Researcher: The target is the Flavobacterium heat shock protein HslJ: MKNLTIIGVFLVVLMACGSKKTAVVAGNDPKLLNGAWELTYVAGNQAADQLYSRKKPVLNFNTEESKVNGNTGCNSFTGGILSVGVGEIRFDDQMAMTKMFCEGQGENVFLENLRKVKTFSLTDNNQTLSLTDGSIEVMRLIKK

The starting binder is a nanobody: EVQLVESGGGLVQAGGSLRLSCVASGILVETHKLAWYRQPPGNERDWVATILYVKENYADSVKGRFTVSRDNAKNTLYLQMNSLEPEDTATYYCWDALSRIWGQGTLVTVSS

Where do they meet?

Modeller: Every structure and outcome here is a computed prediction, not a laboratory measurement. Numbering runs sequentially along each chain, without an antibody scheme. In the binder's CDR1 loop, T31 and K33 form backbone hydrogen bonds with the target strand spanning L82 to V84. CDR2 reaches from that strand to the target's helical residues P30, K31 and T63 to E65. In CDR3, L98 rests on target L82 and R90.

Researcher: Each round makes substitutions in the parent, the best binder so far. What do Y53H and L98Q do to affinity?

Modeller: They lower predicted affinity sharply. In the parent, Y53 lies against target P30, K31, T63 and V84 and hydrogen bonds to D29 and the K31 backbone. Histidine offers a smaller ring, while glutamine puts a polar group where L98 meets target L82. Lost nonpolar contact is a plausible cause, but the variant has no reliable pose to inspect.

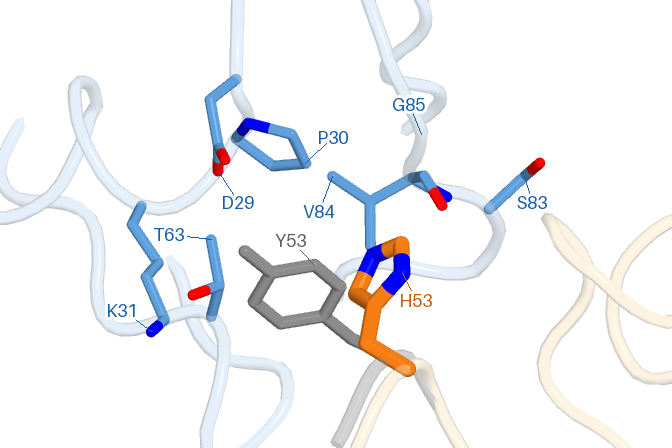
Y53H overlaid on the parent's pose near target D29, P30, K31 and V84, with the old side chain gray, the new one orange and target residues blue. The close-ups each come from a single predicted structure, whose polar contacts are dashed; the discussion ignores those that don't recur across predictions.

Researcher: Suppose someone swaps in L52P and L98V. Is that an upgrade?

Modeller: No, a large predicted downgrade, with no dependable placement. Binder L52 normally touches target S66, I81, S83 and V84. Proline may distort CDR2, and the shorter valine at 98 may fall short of target L82 and R90.

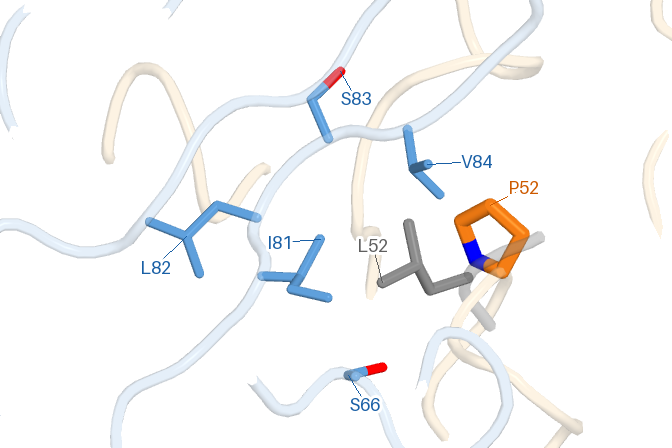
L52P overlaid on the parent's pose beside target S66, I81, S83 and V84.

Researcher: How do T31S and L52N affect the bound state?

Modeller: It is predicted to be stabilised, and this becomes the parent. Binder S31 keeps the hydrogen bonds to target S83 and V84, giving up threonine's packing but adding a bond to E88. N52 trades leucine's packing for hydrogen bonds to target S66 and the T63 backbone. Nearby contacts shift, and binder K55 loses its salt bridge to target E65. Small polar side chains may suit these polar partners, though neither substitution can be credited alone.

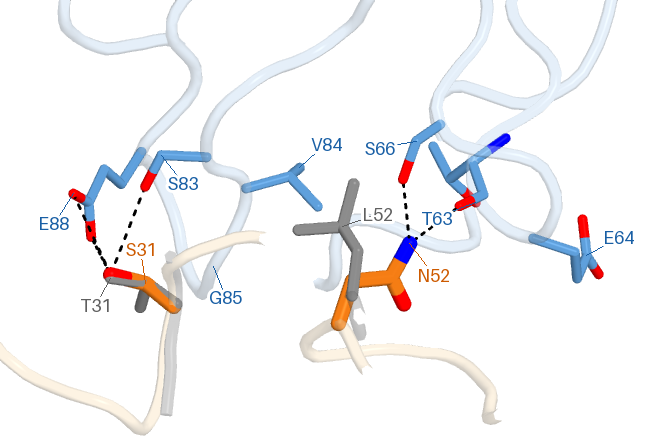
T31S and L52N with target T63, S66, S83, V84 and E88.

Researcher: Do V54L and N57K, both in CDR2, reduce affinity?

Modeller: No, predicted affinity stays about level, so the parent stands. L54 touches target K31, T63 and E64, as valine does, but misses P30. K57 exchanges a hydrogen bond to the target's E64 backbone for a salt bridge with E65. Binder N52 picks up that backbone, and K55 regains its bridge. The gains and losses may cancel.

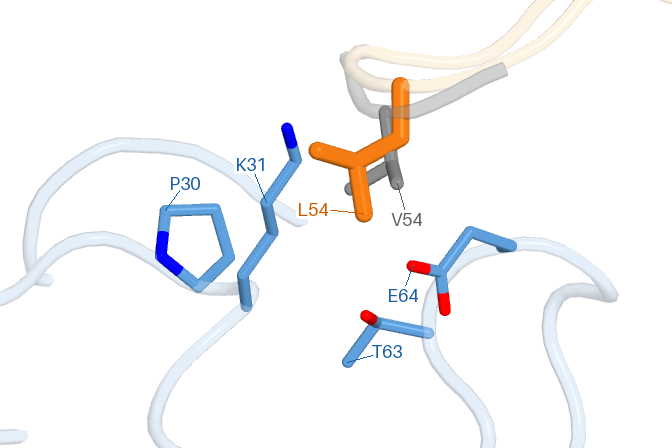
V54L among target P30, K31, T63 and E64.

Researcher: In what direction, if any, do K33L and V54L move binding?

Modeller: Upward in the prediction, and both are carried forward. Each leucine keeps its predecessor's partners: target S66 and L82 for L33, and P30, K31, T63 and E64 for L54. The gains appear elsewhere, as binder N52 bonds to the target's E64 backbone and K55 and N57 engage E65. Leucine may suit the nonpolar L82 better than lysine does, but K33L is not tested alone.

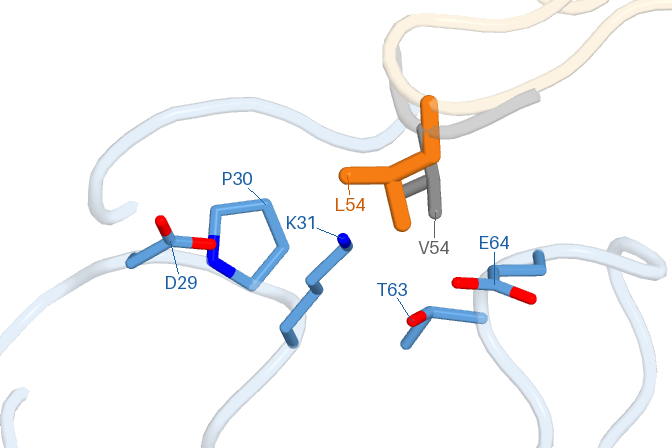
V54L beside target D29, P30, K31, T63 and E64.

Researcher: What do N52F and K55L do to affinity?

Modeller: They lower it greatly in the model, leaving the pose uncertain. Phenylalanine cannot reproduce asparagine's hydrogen bonding to target S66 and the T63 and E64 backbone, and leucine cannot form a salt bridge with E65. This polar patch probably has little to offer two greasy side chains.

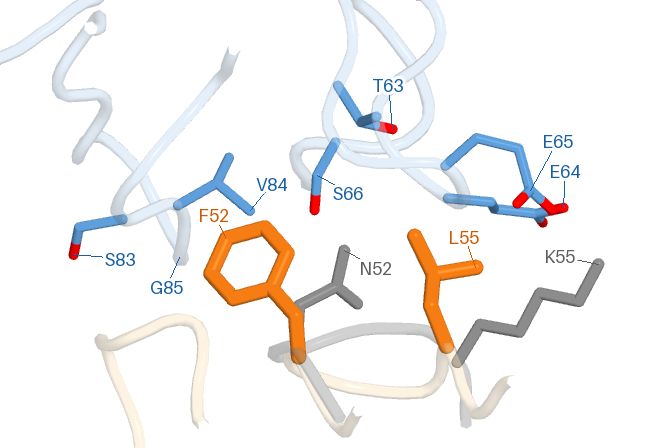
N52F and K55L overlaid on the parent's pose near target T63, E64, E65 and S66.

Researcher: Would swapping in L33N and L98S be an upgrade?

Modeller: No, a steep predicted downgrade, without a trustworthy pose. Both binder leucines lean on target L82 in the parent. Making them polar presumably dismantles a small hydrophobic cluster shared by CDR1 and CDR3.

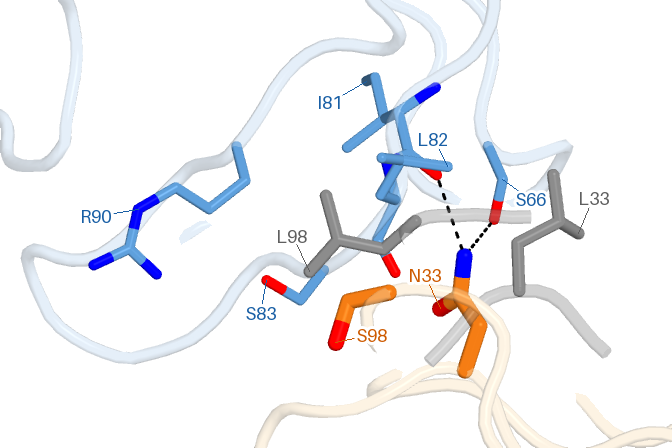
L33N and L98S with target S66, L82 and R90.

Researcher: How would you characterise the impact of N52L and L54V on the bound state?

Modeller: The modelled complex is strongly destabilised. Both restore starting residues. L52 lies against target S66, S83 and V84 without asparagine's hydrogen bonds, while V54 only grazes K31. Binder K55 and N57 also lose their bonds to target E65, suggesting that positions 52 and 54 together help seat the rest of CDR2.

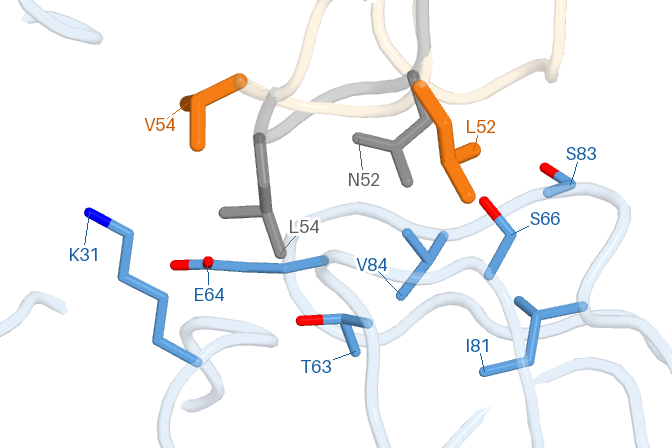
N52L and L54V with target K31, T63, E64, S66 and V84.

Researcher: Do S31T and L54V reduce affinity?

Modeller: Yes, predicted affinity falls a long way, and no clear pose emerges. Threonine adds a methyl group beside target S83 and V84, and valine shortens the reach toward P30, K31, T63 and E64. Yet both residues sit at the starting interface, so the contacts do not readily explain such a large loss.

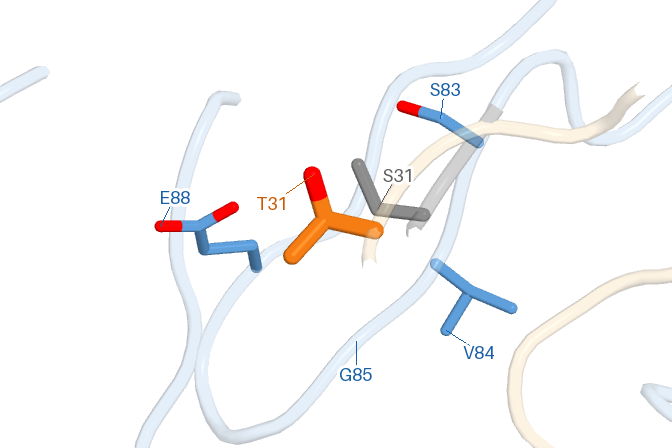
S31T beside target S83, V84, G85 and E88.

Researcher: Which way, if any, do L33Y and Y53V move binding?

Modeller: Far downward, as computed, with the binder's placement unresolved. Tyrosine at 33 may crowd target S66 and L82, while valine at 53 removes the broad ring that covers P30, V84 and G85. Either could spoil the fit.

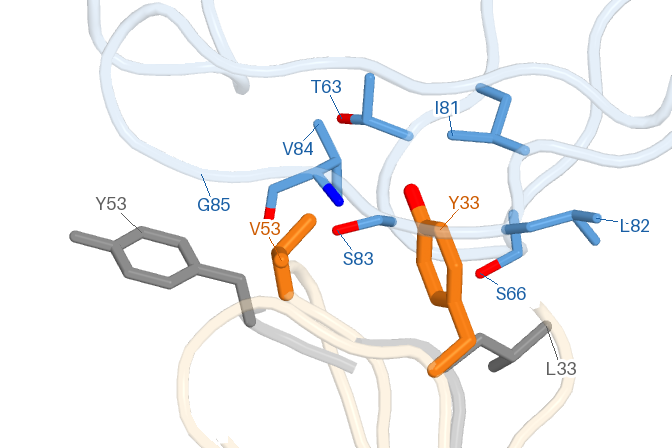
L33Y and Y53V overlaid on the parent's pose near target S66, L82, V84 and G85.

Researcher: What happens to affinity with N52G and Y53F?

Modeller: It is predicted to drop heavily, and the pose is unreliable. Glycine removes the side chain at binder 52, a hydrogen-bonding partner for target T63, E64 and S66, and may loosen the loop. Phenylalanine keeps the ring and loses only a hydroxyl. That looks milder, but the pairing cannot show it is harmless.

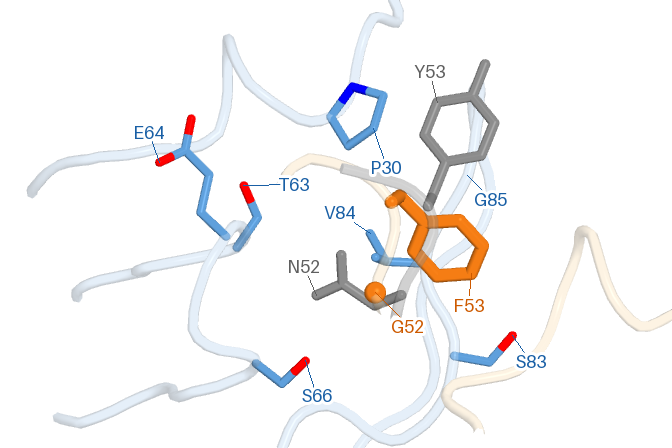
N52G and Y53F overlaid on the parent's pose near target P30, T63, E64, S66 and V84.

Researcher: Suppose S31R and L54E go in. Is that an upgrade?

Modeller: No, a major downgrade is expected, with no convincing pose. Arginine is much longer than the serine that bonds to target S83. Glutamate at 54 brings negative charge near target E64, possibly outweighing any attraction to K31.

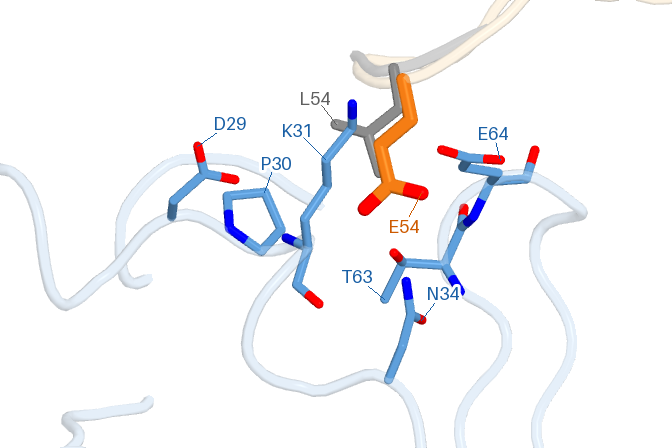
L54E overlaid on the parent's pose near target D29, K31, T63 and E64.

Researcher: How does the bound state respond to L54W and A97L?

Modeller: It is greatly destabilised in the prediction. W54 keeps leucine's partners and even adds hydrogen bonds to target T63, but binder N52 loses its own bond there. In CDR3, A97 nestles against target L82, whereas L97 hardly reaches it. Binder L33 and K55 also lose packing on target S66 and E64, respectively. The added bulk may displace its neighbours, so new bonds need not mean a better interface.

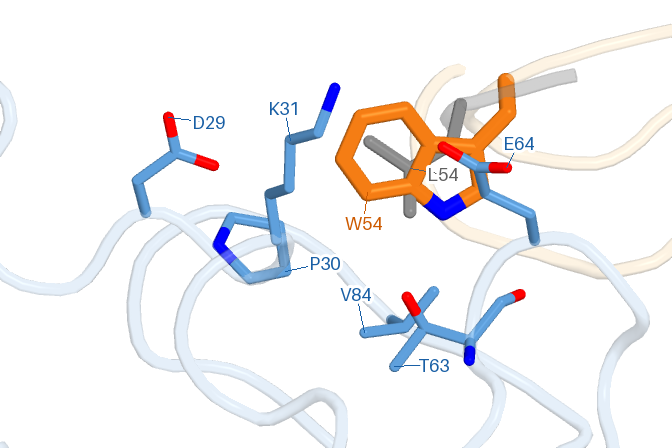
L54W among target P30, K31, T63 and E64.

Researcher: Do L28N and N57K reduce affinity?

Modeller: No, they raise predicted affinity, giving a new parent. In CDR1, L28 has no steady target contact, and N28 only brushes target E88. K57 replaces a hydrogen bond to target E65 with a salt bridge, joining binder K55, which loses its packing on E64. Charge pairing is an attractive explanation, but N57K brings no net gain alongside V54L in the earlier round, so the surrounding residues or L28N may matter.

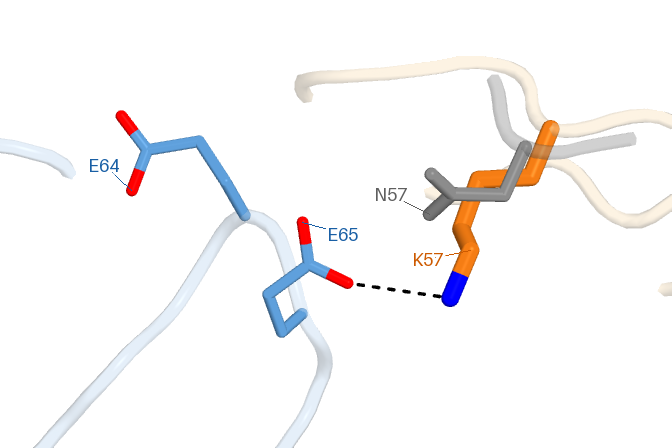
N57K beside target E64 and E65.

Researcher: In what direction, if any, do Y53W and R100Q take binding?

Modeller: Steeply downward in the model, with no settled pose. Tryptophan may be too large for tyrosine's place on target P30, V84 and G85. In CDR3, R100 forms salt bridges with the target's loop residues D92 and D93, which neutral glutamine cannot do.

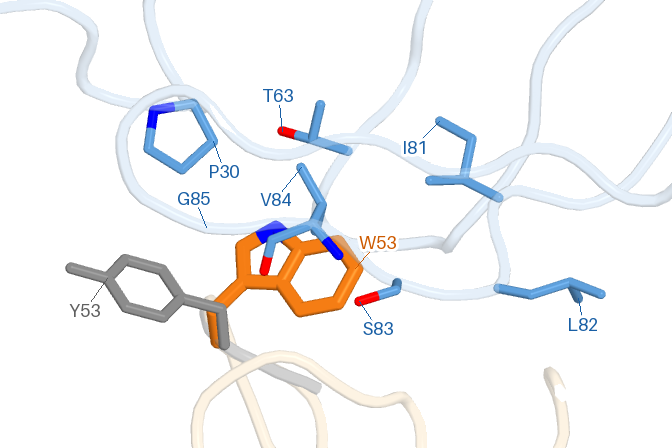
Y53W overlaid on the parent's pose near target P30, V84 and G85.

Researcher: What do S31W and R100K do to affinity?

Modeller: They lower predicted affinity, though less severely. W31 retains the backbone bonds to target S83 and V84 and lies across V84, G85 and E88, but loses serine's side-chain bonds to S83 and E88. K100 pairs with target D92 alone, perhaps because lysine lacks arginine's broad charged tip for reaching D93 too.

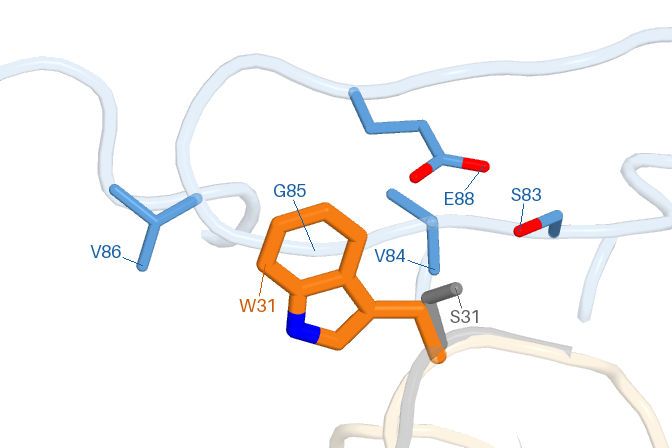
S31W beside target S83, V84, G85 and E88.

Researcher: Would L33S and L98Q be an upgrade for binding?

Modeller: No, a large computed downgrade, and the binder cannot be placed with confidence. Again, polar residues replace both leucines around target L82. That supports a need for nonpolar cover there, without showing which leucine matters more.

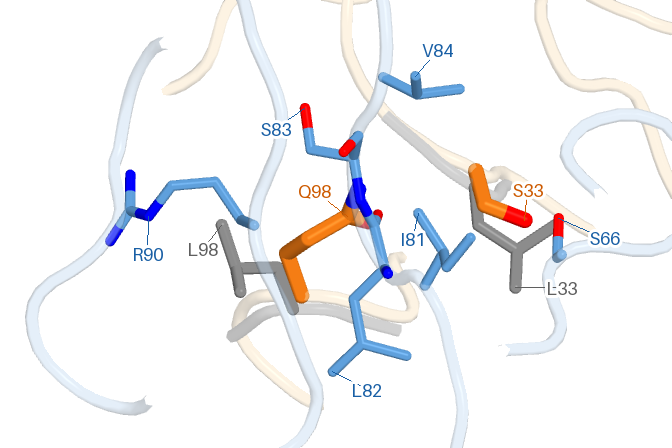
L33S and L98Q overlaid on the parent's pose near target S66, L82 and R90.

Researcher: Which design comes out best?

Modeller: The one carrying L28N, T31S, K33L, L52N, V54L and N57K, which has a confidently modelled interface and is predicted to bind far better than the start: EVQLVESGGGLVQAGGSLRLSCVASGINVESHLLAWYRQPPGNERDWVATINYLKEKYADSVKGRFTVSRDNAKNTLYLQMNSLEPEDTATYYCWDALSRIWGQGTLVTVSS

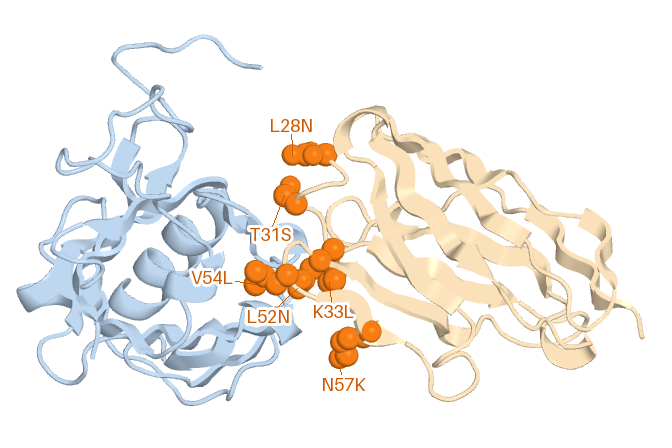
The final complex, with the target pale blue, the binder pale orange and side chains that differ from the start as orange spheres.

Researcher: What does this target want from a binder?

Modeller: The predictions favor backbone pairing with the target's L82 to V84 strand, with a small hydrogen-bonding serine at binder 31 and nonpolar L33, A97 and L98 around target L82. In CDR2, they favor asparagine at 52 for target S66 and the nearby backbone, tyrosine at 53 and leucine at 54. Positive charges meet the acidic patches: binder K55 and K57 at target E65, and binder R100 at target D92 and D93.

Because substitutions come in pairs, these individual preferences are inferences. The predictions argue against making the cover over target L82 polar, stripping CDR2 of its hydrogen bonds, weakening the salt bridges, or adding much bulk at binder 31, 53, 54 or 97.